Q: The target is a bacterial phosphopantetheine-binding protein with this sequence: MVSQSNHNSAESSPQEIPNSTEIQSWIVEYLAELLEISPDEVDVTVPFDCYGLDSAVAIGMTGDLEDWLGRKLDPTLLYDYPTVESFTQHLAEEFKAAA

The starting design is a 92-residue minibinder: SAMISLYIPIVREFIRIIRGNHRGPDAEEVARYLEQFLEALREARRRGRPDKERLRELYREFMRLKGNPNPPQQMKNIVKAAAFMLKYLIEQ

Computed backbone of the complex, before any changes:
Amino acid sequence: MVSQSNHNSAESSPQEIPNSTEIQSWIVEYLAELLEISPDEVDVTVPFDCYGLDSAVAIGMTGDLEDWLGRKLDPTLLYDYPTVESFTQHLAEEFKAAA
Amino acid sequence: SAMISLYIPIVREFIRIIRGNHRGPDAEEVARYLEQFLEALREARRRGRPDKERLRELYREFMRLKGNPNPPQQMKNIVKAAAFMLKYLIEQ
Repeated sequence: MVSQSNHNSAESSPQEIPNSTEIQSWIVEYLAELLEISPDEVDVTVPFDCYGLDSAVAIGMTGDLEDWLGRKLDPTLLYDYPTVESFTQHLAEEFKAAA
Repeated sequence: SAMISLYIPIVREFIRIIRGNHRGPDAEEVARYLEQFLEALREARRRGRPDKERLRELYREFMRLKGNPNPPQQMKNIVKAAAFMLKYLIEQ
């Protein structure tokens, strides 16, 4: 009965390519914790600077995301994609093209 | 490179924040290493490539500063961000 499919279940963070929904959820939870609000109150269409995030916080979030994804990220990527929605869509497309 | 040109104003902003909002020897040390990072970025832009040995030295200092106990949160955020930016440049 014990599954011998450990190889399939070993698809963890560095071997799994999160889709945009998964990345978005991660960022929403990160922002909710940082801002001390409910995840439901995070609007994914609002620019990061409208939340009062300074460059240091935004770059730090990108670094934490890199650690979770196991993929190298440009620290300034959020300046090109300044909303949770655009940032996550870009990352999902980047990972799909690289696959 | 375009990436180095984008980093320069960000590091300048970090320096302005530290010197404008923070006092004491820890703040002076953070500001001094940020100024060295800024200079390394300017030199890298002039040469067309970074001095990776210099960046690794700076990275070690920011990682040490990241371990300092009880920094003001804003300073902690800046040290963390600077370390990440250095790591990325070194790995290019």

Where do they meet?

A: On a mostly helical face of the target and the loop from Lys72 to Thr76. The binder's helix 4 lays Ala81, Phe84, Met85 and Tyr88 across a patch around target Ala56, Ile59 and Pro75, while its Lys80 and Lys87 pair with target Asp64 and Glu66. Helix 1 adds Tyr7, Ile10 and Phe14. All structures and binding effects here are computed estimates, untested by experiment. Each variant is compared with the baseline, the best design so far.

Q: Does binding get worse or better with K52Y and N77Q?

A: Worse, the predictions say. Binder Asn77 in helix 4 rests against target Val57, whereas the longer glutamine only grazes Leu34, Ala56, Val57 and Gly60, suggesting a looser fit. Position 52 in helix 3 makes no lasting contact either way, though it could still contribute.

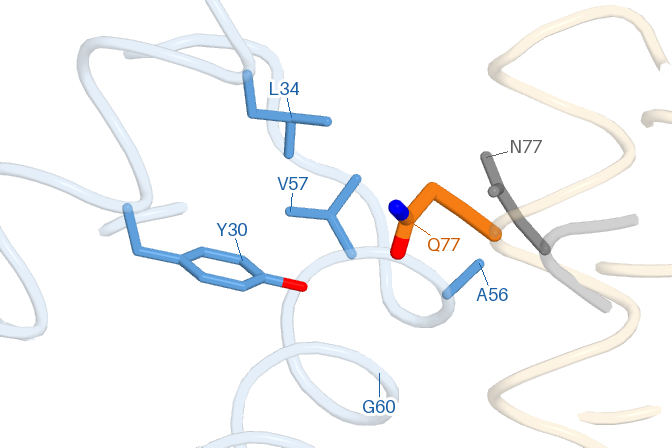
N77Q near target Leu34, Ala56, Val57 and Gly60, with the old side chain gray, the new one orange and target residues blue. These views use one predicted model apiece and draw its polar contacts as dashes; the description keeps to bonds found in a majority of the models.

Q: What would you expect R12E and R19K to do to binding strength?

A: Probably strengthen it, by prediction. Neither helix 1 position touches the target consistently, before or after, so contacts don't explain the gain. Both substitutions enter the baseline.

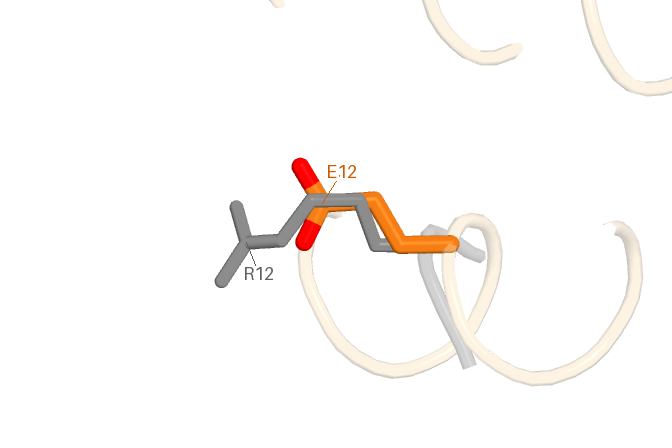
R12E, with no target residue close enough to draw.

Q: Is the K87H and E91Q variant predicted to bind less well than the baseline?

A: Yes, weaker binding is predicted. In the baseline, binder Lys87 and Glu91 in helix 4 form salt bridges with target Glu66 and Lys72, respectively. Histidine loses steady contact, and glutamine touches Lys72 without a charge to offer. Either loss could account for the decline.

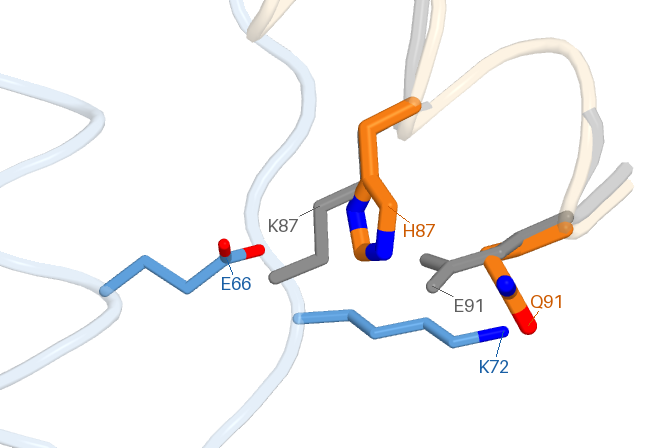
K87H and E91Q beside target Glu66 and Lys72.

Q: Is the F84D and I90V variant an improvement on the baseline?

A: No, it is a large predicted step backward, with no reliable bound arrangement. Binder Phe84 normally covers target Ile59, Thr62, Gly63, Glu66 and Pro75. Aspartate would put a negative charge against nonpolar surface and near Glu66. That seems the likelier cause, since binder Ile90 has no regular target contact.

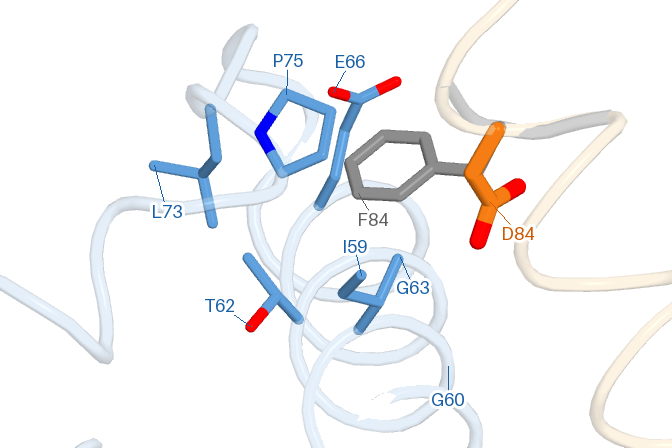
F84D laid onto the earlier design's pose, near target Ile59, Gly63, Glu66 and Pro75.

Q: If we swap in N77P and F84Y, does the binder hold on differently?

A: Yes, its modelled hold is much weaker. Tyr84 keeps phenylalanine's contacts and adds hydrogen bonds to target Glu66 and the Leu73 backbone, but binder Glu91 trades its Lys72 salt bridge for a backbone hydrogen bond. Pro77 touches target Ala56 as well as Val57, though proline may strain helix 4.

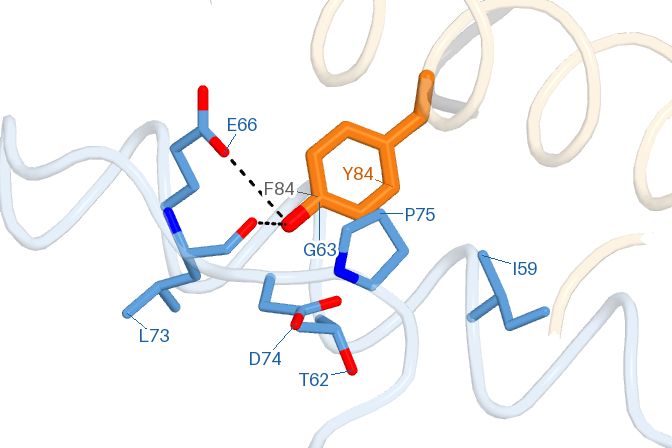
F84Y among target Ile59, Glu66, Leu73 and Pro75.

Q: Is binding better or worse with I78L and F84Q?

A: Most likely worse, as modelled. Binder Ile78 sits against target Ala56, which leucine hardly reaches. Gln84 hydrogen-bonds to target Glu66 and keeps Ile59 and Gly63, but gives up Thr62 and Pro75. Binder Met85 also leaves Pro75, and Glu91 loses its salt bridge. A polar bond seems poor compensation for the ring's coverage.

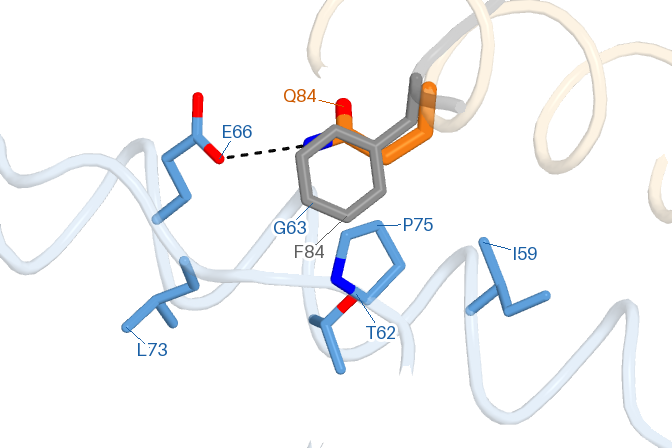
F84Q near target Ile59, Gly63, Glu66 and Pro75.

Q: What effect do you expect from I78M and E91H?

A: A large predicted weakening. Met78 keeps the contact with target Ala56, while His91 has only a backbone hydrogen bond to target Lys72 in place of the salt bridge. The missing charge may matter, but with small gains elsewhere, such as binder Lys80 bonding to target Tyr30, contacts hardly explain so large a drop.

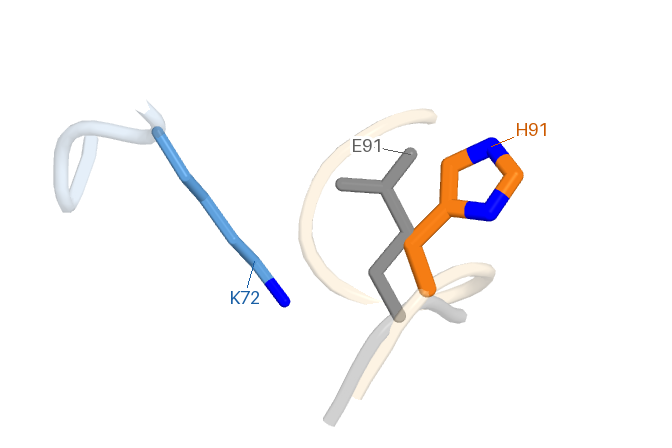
E91H beside target Lys72.

Q: Should I10T with F84Y bind less well than the baseline?

A: Yes, that is the prediction. Binder Ile10 in helix 1 leans on target Ile59 and Tyr79; the smaller, polar threonine hydrogen-bonds to Tyr79 but leaves Ile59. Tyr84 again bonds to Glu66 and the Leu73 backbone, and binder Glu91 again loses its salt bridge. The new hydrogen bonds apparently don't repay those losses.

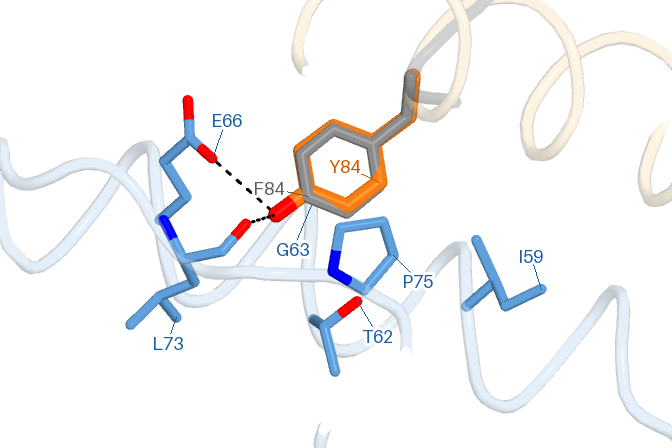
F84Y with target Ile59, Glu66, Leu73 and Pro75.

Q: Do F14W and F84H improve on the baseline?

A: No, they are a predicted step backward. Binder Phe14 in helix 1 touches target Ser55 and Ala56; tryptophan keeps Ala56, hydrogen-bonds to Ser55 and reaches Ile59. His84 retains only Gly63 and Pro75, and binder Glu13 and Glu91 lose their respective Ser55 hydrogen bond and Lys72 salt bridge. The shrunken coverage at 84 is a plausible cause.

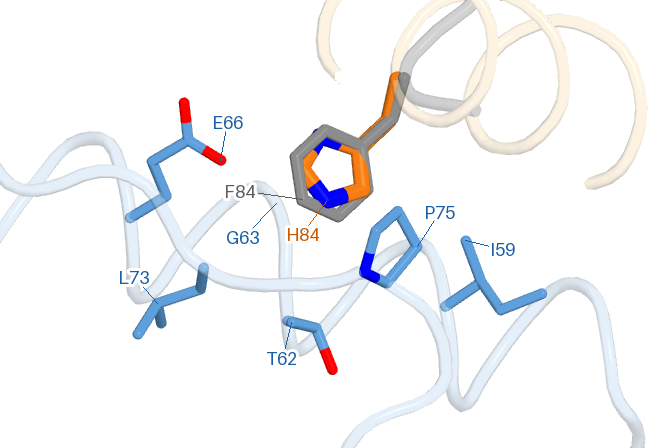
F84H near target Ile59, Gly63, Glu66 and Pro75.

Q: Does swapping in L6I and Y88H change the binder's hold?

A: Yes, it is predicted to loosen. Binder position 6 touches target Thr76 with either side chain. Tyr88, however, lies along target Leu73, Asp74 and Pro75, and histidine reaches only Pro75, which binder Met85 now leaves. The smaller ring probably covers too little of the loop.

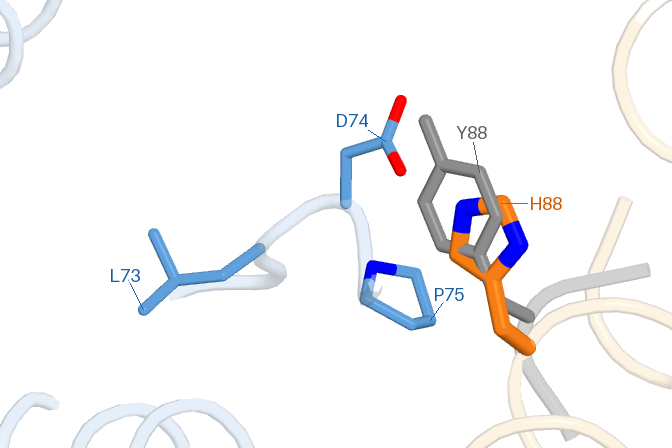
Y88H beside target Leu73, Asp74 and Pro75.

Q: Does binding get worse or better with K52Y and F84M?

A: Much worse, according to the predictions. Binder position 52 still has no stable contact. Met84 keeps phenylalanine's partners except target Glu66, a modest change for such a decline. A flexible chain may fill this site less well than a flat ring, but K52Y now appears in two variants predicted to be weaker and could share responsibility.

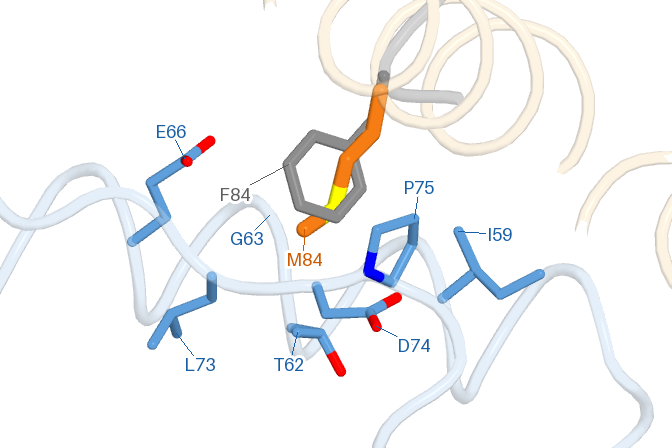
F84M among target Ile59, Thr62, Gly63, Glu66 and Pro75.

Q: What would L6S and Y88I do to binding strength?

A: They are expected to weaken it greatly. Binder Ser6 still meets target Thr76, but Ile88 keeps only Pro75. Binder Met85 loses Pro75, and Glu13 its bond to target Ser55. Being hydrophobic seems insufficient at 88 without tyrosine's reach along the loop.

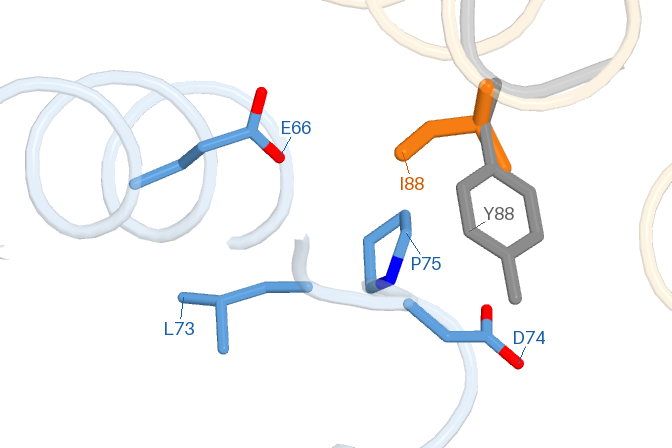
Y88I near target Leu73, Asp74 and Pro75.

Q: Is the F14N and A81I variant expected to bind less well than the baseline?

A: Yes, far weaker binding is predicted, and no dependable pose emerges. In the baseline, binder Ala81 fits against target Ala56 and Ile59, where a branched isoleucine may force the surfaces apart. Asparagine at 14 also removes an aromatic ring from beside Ala56, so either could be responsible.

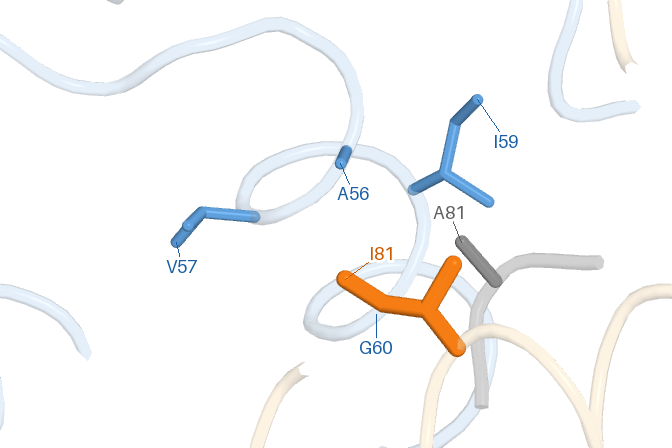
A81I near target Ala56, Val57, Ile59 and Gly60.

Q: Is the F14L and Y88R variant an improvement?

A: No, it is a major computed setback. Binder Leu14 keeps target Ala56 but loses Ser55. Arg88 forms a salt bridge with target Glu66, touches Lys72 and Pro75, and bonds to the Leu73 backbone, while Asp74 goes uncovered and binder Met85 leaves Pro75. The new polar links apparently cannot replace two aromatic rings.

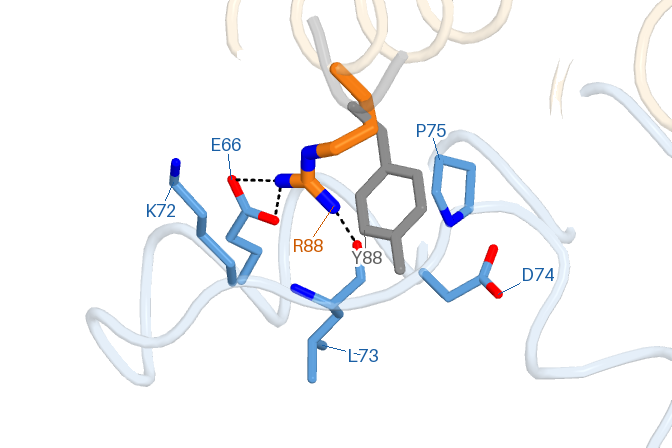
Y88R with target Glu66, Lys72, Leu73 and Pro75.

Q: If we swap in Y7H and F14Y, does the hold change?

A: Yes, it weakens sharply in the predictions. Binder Tyr7 rests on target Thr76, whereas histidine just brushes Pro75 and Thr76. Tyr14 stays against target Ala56 and hydrogen-bonds to its backbone and to Ser55, as binder Glu13 loses its own Ser55 bond. Looser contact at 7 may outweigh those additions, though neither substitution is isolated.

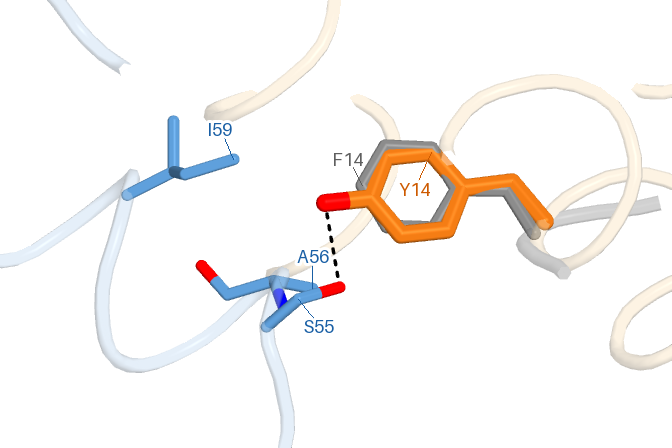
F14Y beside target Ser55, Ala56 and Ile59.

Q: Is binding better or worse with Y7S and A81I?

A: Most likely far worse, with no trustworthy pose predicted. Serine removes the ring that meets target Thr76, and isoleucine again adds bulk facing target Ala56 and Ile59. Both A81I variants lack a settled pose, which suggests crowding, although each also loses an aromatic residue.

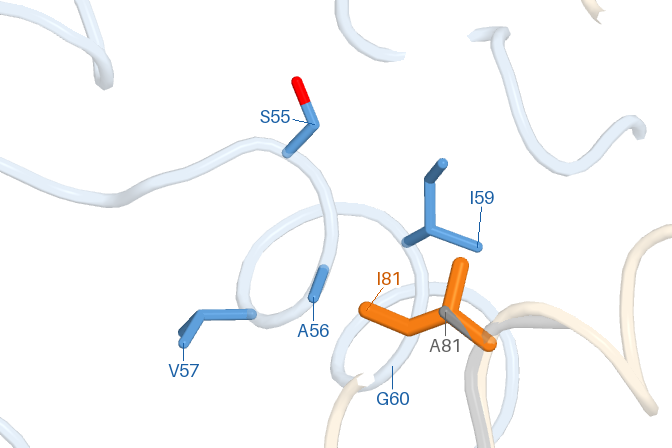
A81I laid onto the earlier design's pose, near target Ala56, Ile59 and Gly60.

Q: What do you expect I10M and E91R to do?

A: Weaken predicted binding considerably. Binder Met10 keeps target Ile59 but loses Tyr79, while binder Tyr7 leaves Thr76 and both Glu13 and Phe14 leave Ser55. Arg91 pairs with target Glu66 and bonds to the Leu73 backbone, but brings a positive charge against Lys72. Helix 1 seems less well seated despite new salt bridges on helix 4.

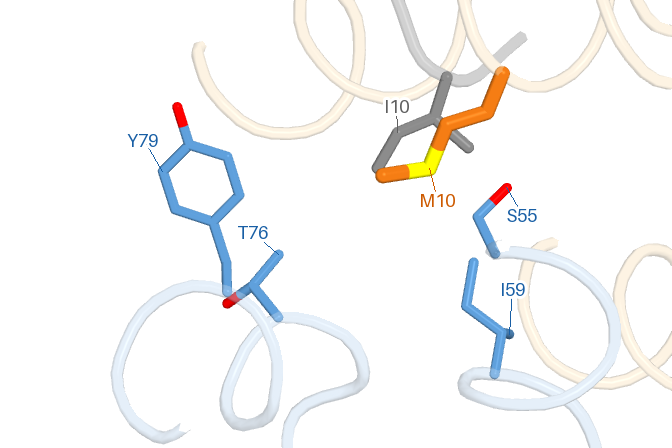
I10M near target Ser55, Ile59, Thr76 and Tyr79.

Q: Should I78K with E91Q bind less well than the baseline?

A: Yes, it is predicted to bind more weakly. Binder Lys78 keeps target Ala56 and gains a salt bridge with Asp54. Gln91 again touches target Lys72 without pairing charges, and binder Glu13 loses its Ser55 bond. Every replacement of Glu91 accompanies a decline, hinting that its negative charge helps.

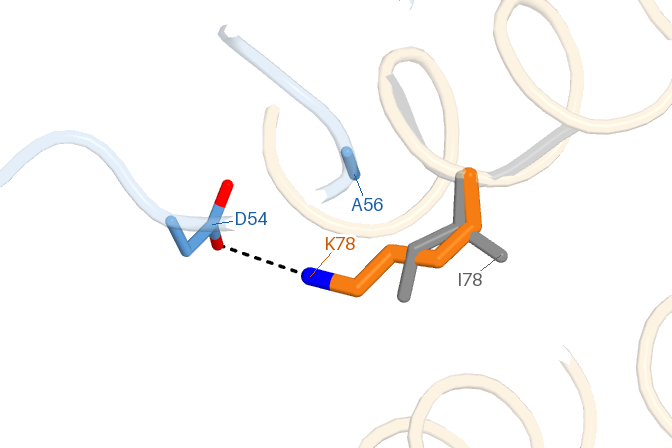
I78K beside target Asp54 and Ala56.

Q: Do F14W and K76R improve on the baseline?

A: Yes, they are a predicted improvement, and both are kept. Binder Trp14 retains target Ala56, extends to Ile59 and hydrogen-bonds to Ser55, which suits a large ring carrying an NH donor. Binder position 76 has no persistent contact with either side chain. Tryptophan is thus the likelier, though unproven, source of the gain, and F84H the likelier cause of the earlier decline alongside it.

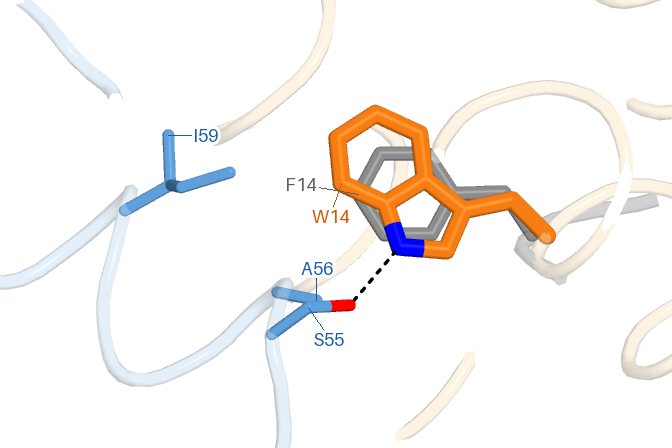
F14W with target Ser55, Ala56 and Ile59.

Q: Which design is best overall?

A: The one carrying R12E, F14W, R19K and K76R, which has a confidently modelled interface and better predicted binding than the start: SAMISLYIPIVEEWIRIIKGNHRGPDAEEVARYLEQFLEALREARRRGRPDKERLRELYREFMRLKGNPNPPQQMRNIVKAAAFMLKYLIEQ

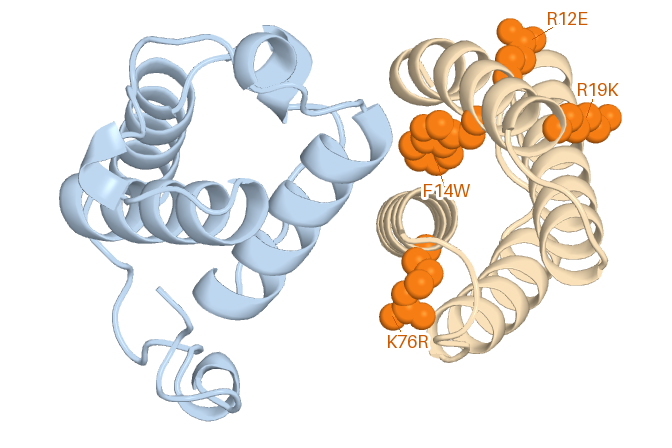
The final complex, with the target pale blue, the binder pale orange and side chains that differ from the start as orange spheres.

Q: What does this target want from a binder?

A: The predictions favor close, mostly nonpolar coverage of target Ala56, Ile59 and Pro75. On binder helix 4, that means Phe84 at the center, Met85 beside it, a small Ala81 and a long aromatic Tyr88 along the loop, with Asn77 and Ile78 retained. On helix 1, they favor Tyr7 against target Thr76, Ile10 against Ile59 and Tyr79, and Trp14 spanning Ser55 to Ile59.

At the edge, binder Lys80 and Lys87 complement target Asp64 and Glu66. Glu91 is preferred beside target Lys72, although in the final model it lacks that salt bridge and lies near the like-charged Glu66.

The predictions discourage bulk at 81, any tested replacement of Phe84 or Tyr88, and trading close nonpolar contact for extra hydrogen bonds or salt bridges. Since substitutions come in pairs, each single-position preference remains an inference.